# Nanobody design against a PD-(D/E)XK nuclease family protein

The target is a PD-(D/E)XK nuclease family protein from an unclassified Dietzia.

Target sequence: ALGLGGGFGGTRTPEAVEEMVAVARTALTSEPVRRAAARPHWAELPVAGTLATADGTPVAVDGVVDLVVDEPDGSLSVIDYKTDVAVTSGTVDEYLIQLCAYAELLATTTGRTVSRVELVFCRGNRATVIGRDLS

Starting nanobody, numbered sequentially rather than by an antibody scheme: QVQLQESGGGLVQPGGSLRLSCAASGSSISGYVLGWYRQDPGKGRELVALIMITGMKIYAGSVKGRFTISRDNAKNTVYLEMSSLKPEDTAVYYCNARLRLSPGEIENFWGQGTQVTVSS

Predicted starting complex, target first:
Amino acid sequence: ALGLGGGFGGTRTPEAVEEMVAVARTALTSEPVRRAAARPHWAELPVAGTLATADGTPVAVDGVVDLVVDEPDGSLSVIDYKTDVAVTSGTVDEYLIQLCAYAELLATTTGRTVSRVELVFCRGNRATVIGRDLS
Amino acid sequence: QVQLQESGGGLVQPGGSLRLSCAASGSSISGYVLGWYRQDPGKGRELVALIMITGMKIYAGSVKGRFTISRDNAKNTVYLEMSSLKPEDTAVYYCNARLRLSPGEIENFWGQGTQVTVSS
């Protein structure tokens, strides 16, 4: 199952539950998630470790990747869904940077190339997909 | 805290090239994710390129293959090499440095911007 966090705690109203279901349906029907479902993949994959700067100083990275997909060319791709956030240039950039750090750790630990990252912003019944090839 | 100063903007004809530089002072950039952004009048700031602390590079689709971001940590400087420039590349270009302090806490530092104008 996809790890779509709505951020809701405690008792839910019928409207809040309906919105959560709509967001989950939106994510599940988006092109990146549909592609992932047809491929070998991992969900909610923990990544933790250190990345070295050019000066050799270690920087700790710790997180969970929503979806990692085993692509036909032998590379991996990484998909992350965001709910309950506005799609702004600042928000997109912050999530891209985080996801790229996770992708780099994944590449280091598995010895495999991560070729692409994708953000899927889900709001109501609409998904905005922002993808970037990694080099 | 880091301070950023862009240079290298100017007027250039379509198909031309420019090299933007962003000199940093106050802190080493080695721990920072560095980027170039641009802004058209009346629009929001758009990501052009990022370079991660490891050197991994990310480009907007509109500039991939034409622009190259690089960092020289020894000179505390980040660069944007722009080639095959088009009129739609006209914008104020901003240098950005980002430092993650803790989960969910990120500091952003911006330069003042440098104008790039691509016109006949």

All structures and substitution effects described here are computational predictions, not measurements.

## R98N

The modelled interface improves greatly with R98N. Arg98, in the binder's CDR3, forms salt bridges with target Asp93 and Glu94 and rests against Ile97 on the same helix. Asn98 keeps only the Ile97 contact, and binder Tyr37 also lets go of Asp93.

In exchange, binder Thr54 gains a backbone hydrogen bond to target Glu104, and binder Met56 reaches target Ala103. The shorter side chain may let CDR2 settle more favorably, outweighing the lost charge pairs. This variant becomes the reference, the design on which further substitutions are made.

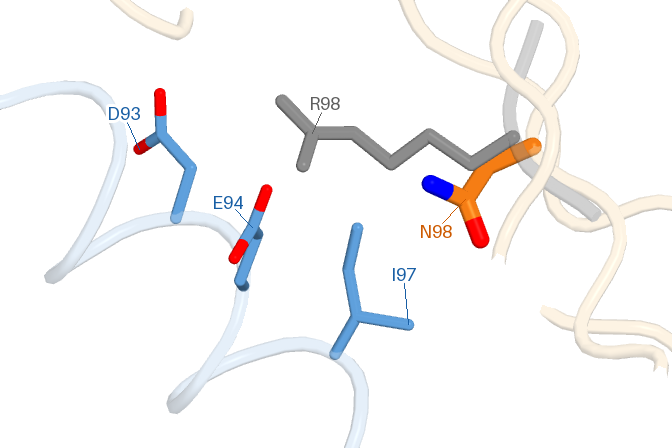
R98N beside target Asp93, Glu94 and Ile97, with the old side chain in gray, the new one in orange and target residues in blue. Here and below, any dashes link polar atoms that lie close in one sampled model; the text counts only contacts that most of the models share.

## I53F

I53F ranks far worse than the reference. Ile53 in CDR2 lies against the target's strand residues Thr53 and Val59, whereas Phe53 cannot be placed reliably. The ring may be too bulky, but its uncertain position leaves the cause open. Ile53 stays.

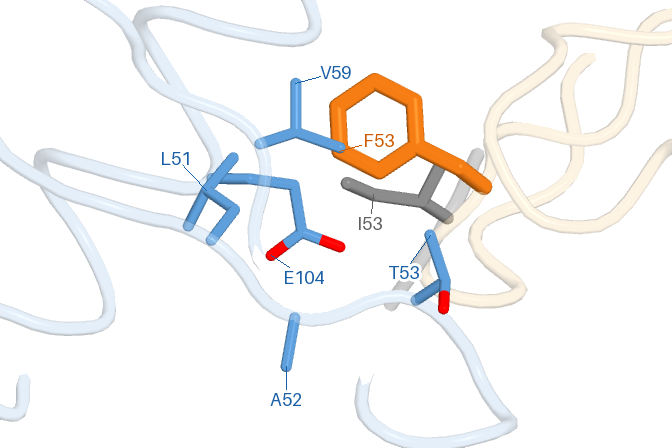
I53F near target Leu51, Thr53, Val59 and Glu104.

## R100F

R100F brings a large predicted gain. Arg100 in CDR3 only grazes target Gln98, while Phe100 sits against Ile97, Gln98 and Ala101 of the target helix. This largely nonpolar patch plausibly suits an aromatic ring better than a flexible, charged side chain.

Among the accompanying shifts, binder Tyr37 touches target Asp93 again, and the backbone of binder Gly55 hydrogen-bonds to target Glu104. The reference is now R98N+R100F.

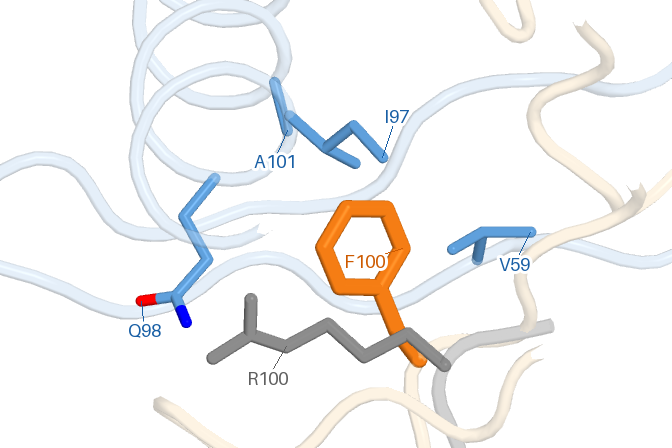
R100F with target Val59, Ile97, Gln98 and Ala101.

## I53F on R98N+R100F

On this background, I53F again underperforms in silico. Both residues contact target Leu51 and Val59, but Phe53 lacks the backbone hydrogen bond that Ile53 makes to target Glu104. The ring finds no new partner and may displace the loop. Both results suggest that the smaller, branched isoleucine fits better, and it is retained.

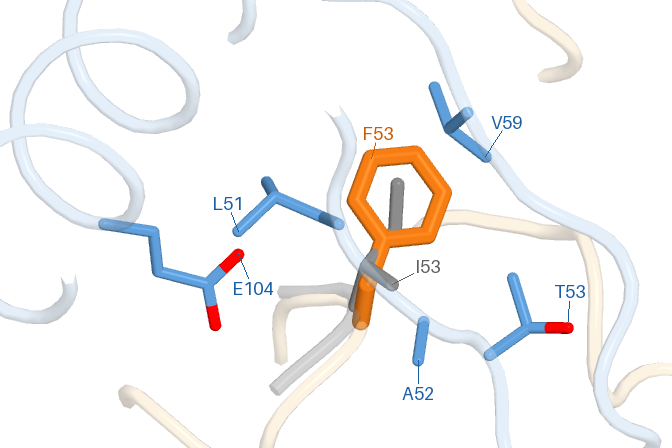
I53F in the R98N+R100F background, near target Leu51, Val59 and Glu104.

## L50N

L50N is predicted to be strongly deleterious. Leu50 in CDR2 packs against target Ile97, which Asn50 hardly reaches. A polar amide is probably poor cover for this hydrophobic side chain. Although binder Lys57 gains a backbone hydrogen bond to target Ser135, the loop loses its Gly55 bond to target Glu104 and its Met56 contact with target Ala103. The reference keeps Leu50.

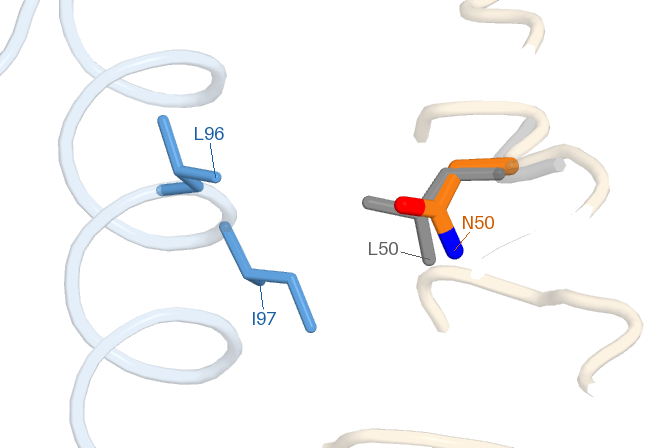
L50N beside target Leu96 and Ile97.

## I106F

With I106F, the modelled interface deteriorates sharply. Ile106 in CDR3 touches target Glu94, Ile97 and Gln98, and Phe106 keeps only the first two. Contacts also rearrange elsewhere: binder Tyr37 leaves target Asp93, binder Ile53 trades target Leu51 for Thr53, and binder Gly55 loses its bond to target Glu104. Such scattered changes suggest that accommodating the ring shifts the whole nanobody. The substitution is dropped.

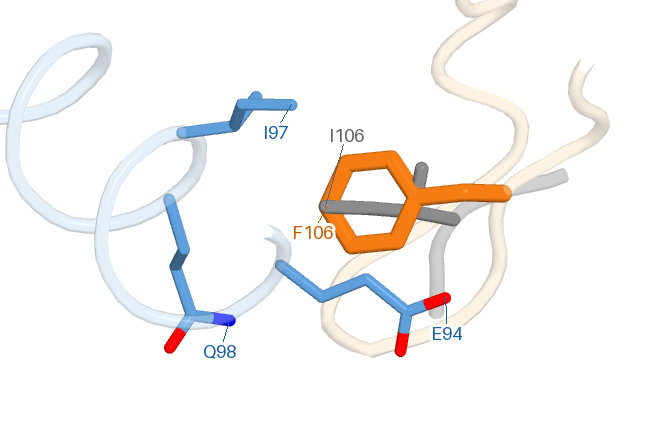
I106F with target Glu94, Ile97 and Gln98.

## G104D

G104D gives a predicted loss. The backbone of Gly104 in CDR3 hydrogen-bonds to target Gln98, whereas Asp104 makes only marginal contact there. Binder Ile106 also loses target Glu94, and CDR2 loses contacts with target Ala103 and Glu104. The loop may need glycine's flexibility, or an added negative charge may be unwelcome beside an acidic helix. Binder Gly104 remains.

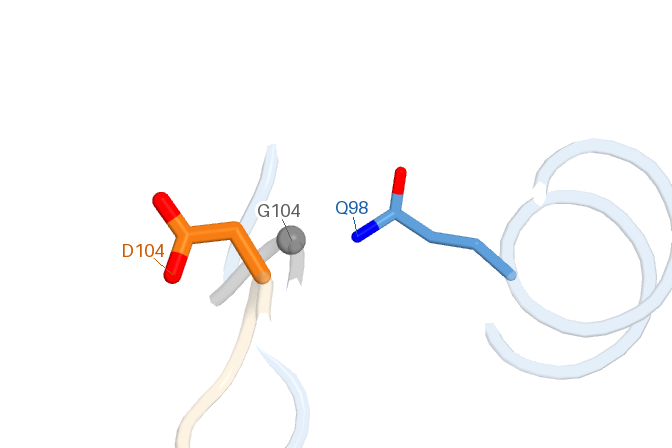
G104D next to target Gln98.

## T54L

T54L outperforms the reference in silico. Thr54 in CDR2 contacts target Leu51 and Glu104, bonding to the latter through both side chain and backbone. Leu54 gives up the hydroxyl bond but preserves the rest, and its larger nonpolar surface likely complements Leu51 better.

Target Glu104 gains a replacement partner in the backbone of binder Met56, and binder Tyr37 recovers its hydrogen bond to target Asp93. T54L+R98N+R100F becomes the reference.

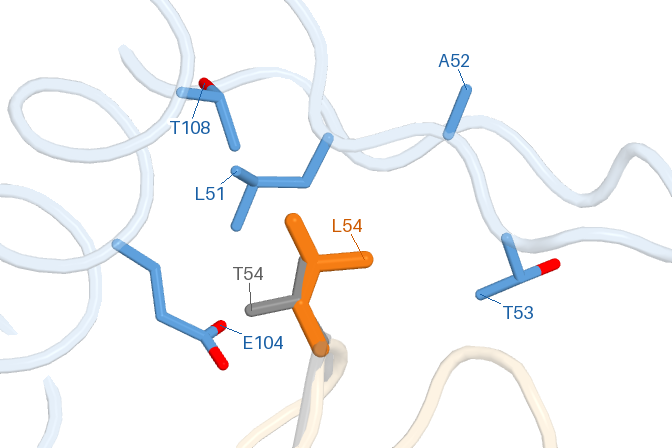
T54L among target Leu51, Thr53, Glu104 and Thr108.

## G55D

G55D is predicted to be neutral. Asp55 in CDR2 makes the same backbone hydrogen bond to target Glu104 as glycine, which may explain why a carboxylate is tolerated near an acidic residue. Elsewhere, the binder gains contacts with target Ile97 and Ala60 and loses one with Leu134, to no net effect. The reference is unchanged.

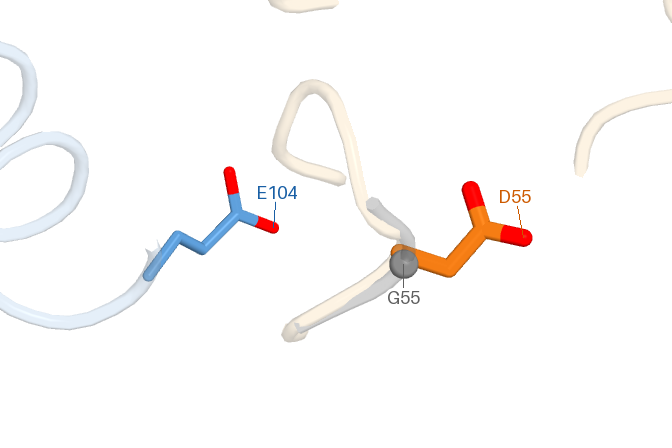
G55D beside target Glu104.

## I106S

I106S ranks about level with the reference. Ser106 merely brushes target Glu94, giving up isoleucine's packing against Glu94, Ile97 and Gln98, and binder Tyr37 disengages from target Asp93. The contacts do not explain why this costs so little, though they imply that neither interaction is essential here. Serine is not carried forward.

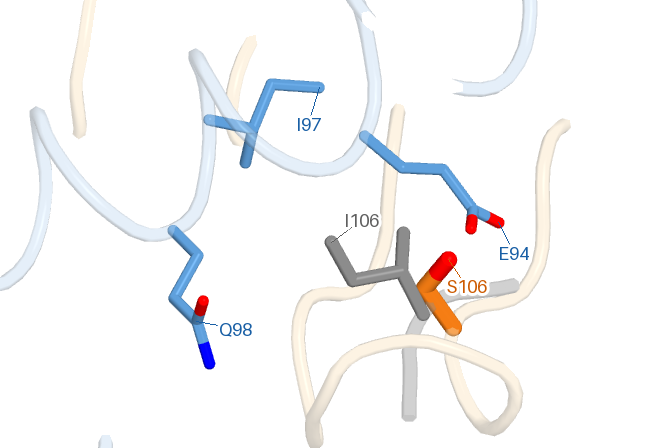
I106S with target Glu94, Ile97 and Gln98.

## K57I

K57I produces neither a predicted gain nor a loss. Lys57 in CDR2 pairs with target Ser135 through a hydrogen bond between their backbones, and Ile57 does likewise, so the lysine's charge appears unnecessary. A few other contacts come and go without altering the outcome. Lys57 stays.

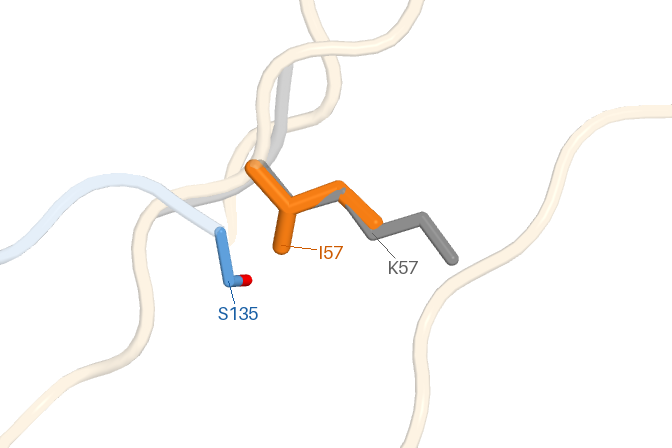
K57I next to target Ser135.

## L54N

L54N causes a large predicted loss. Asn54 still touches target Glu104 and bonds to it through the backbone, but no longer contacts target Leu51. Binder Gly55 and Met56 both lose their backbone bonds to Glu104, and binder Tyr37 loses its bond to target Asp93.

Threonine and leucine both reach Leu51, suggesting that nonpolar packing at binder position 54 holds the loop in place around Glu104. Leu54 is kept.

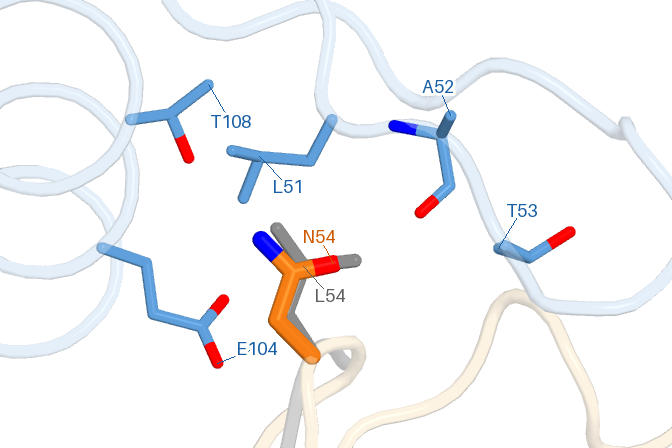
L54N among target Leu51, Thr53, Glu104 and Thr108.

## G55L

The modelled interface is essentially unchanged by G55L. The backbone bond to target Glu104 persists, and leucine adds no contacts. Since glycine, aspartate and leucine perform alike, this CDR2 position seems to contribute through its main chain. The reference retains Gly55.

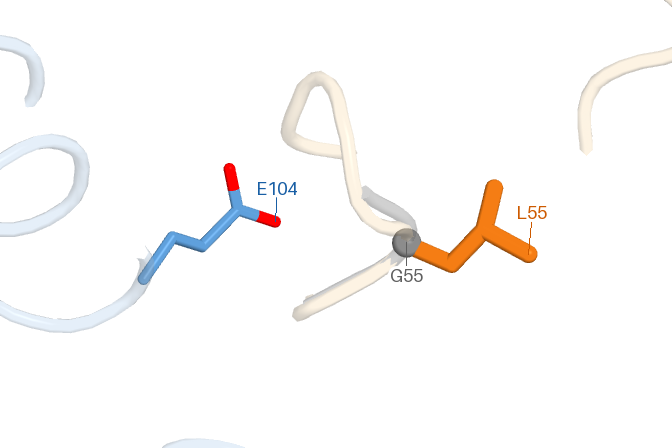
G55L beside target Glu104.

## I106L

I106L is neutral in silico and is not adopted. Leu106 keeps the contacts with target Glu94 and Ile97 but loses Gln98. Phenylalanine lost that same contact and fared far worse, albeit on an earlier reference, so its bulk is a likelier cause than the missing Gln98 contact.

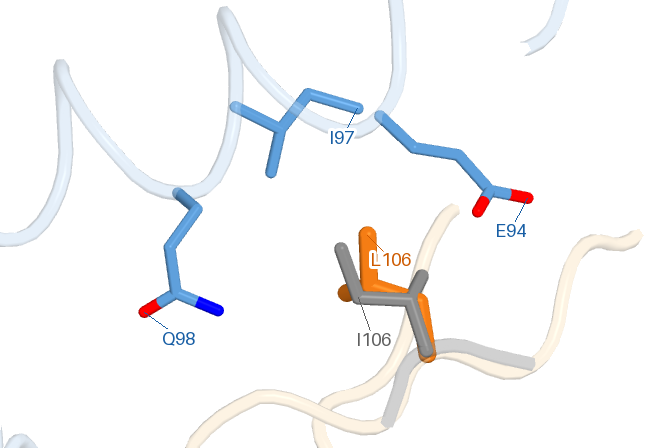
I106L with target Glu94, Ile97 and Gln98.

## M56L

M56L ranks on a par with the reference. Like methionine, Leu56 in CDR2 nestles against target Ala103, Glu104 and Leu134 and makes a backbone bond to Glu104. Either hydrophobic side chain appears to fill the site adequately, and Met56 stays.

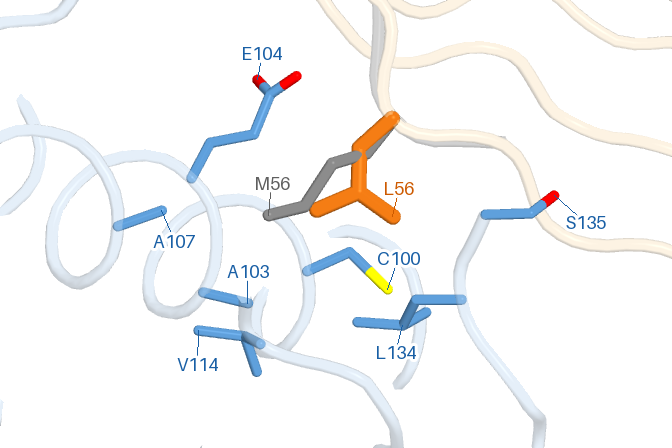
M56L surrounded by target residues including Ala103, Glu104 and Leu134.

## N108S

N108S has no appreciable predicted effect. Asn108 in CDR3 only skims target Glu94, and Ser108 has no consistent target contact. There is probably little to lose at this peripheral position, and the reference stands.

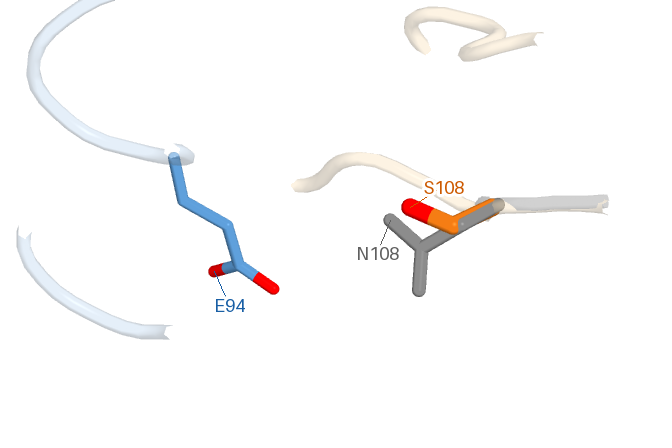
N108S near target Glu94.

## T54L+R98N+R100F

The best design overall is T54L+R98N+R100F, which ranks far better than the starting nanobody and has a confidently predicted interface.

Final sequence: QVQLQESGGGLVQPGGSLRLSCAASGSSISGYVLGWYRQDPGKGRELVALIMILGMKIYAGSVKGRFTISRDNAKNTVYLEMSSLKPEDTAVYYCNANLFLSPGEIENFWGQGTQVTVSS

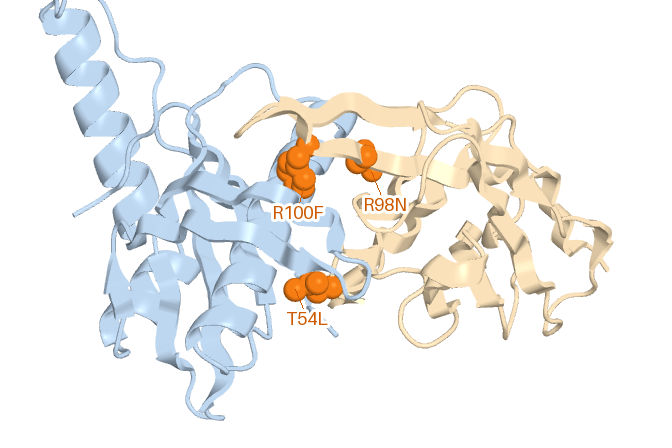
The final complex, with the target in pale blue, the binder in pale orange and the side chains of T54L+R98N+R100F as orange spheres.

## What the predictions favor

The predictions favor nonpolar coverage of the target helix around Ile97 and Ala101, provided by an aromatic ring at binder position 100 and leucine at 50. At binder position 98, the compact asparagine is preferred to arginine despite the latter's salt bridges.

In CDR2, they favor aliphatic Ile53 and Leu54 against the target's Leu51 and Val59 patch, with the backbone of binder residues 53 to 56 hydrogen-bonding to target Glu104. Binder position 56 accepts methionine or leucine, while 55, 57 and 108 tolerate the alternatives tried. Binder Ile58 contacts target Cys100, Arg132 and Leu134, and binder Lys64 forms a salt bridge with target Asp133, but no variant tests their importance.

The predictions disfavor phenylalanine at binder positions 53 and 106, although 106 accepts leucine or serine. They also argue against replacing the packing leucines at 50 and 54 with polar asparagine, or the CDR3 glycine at 104 with aspartate.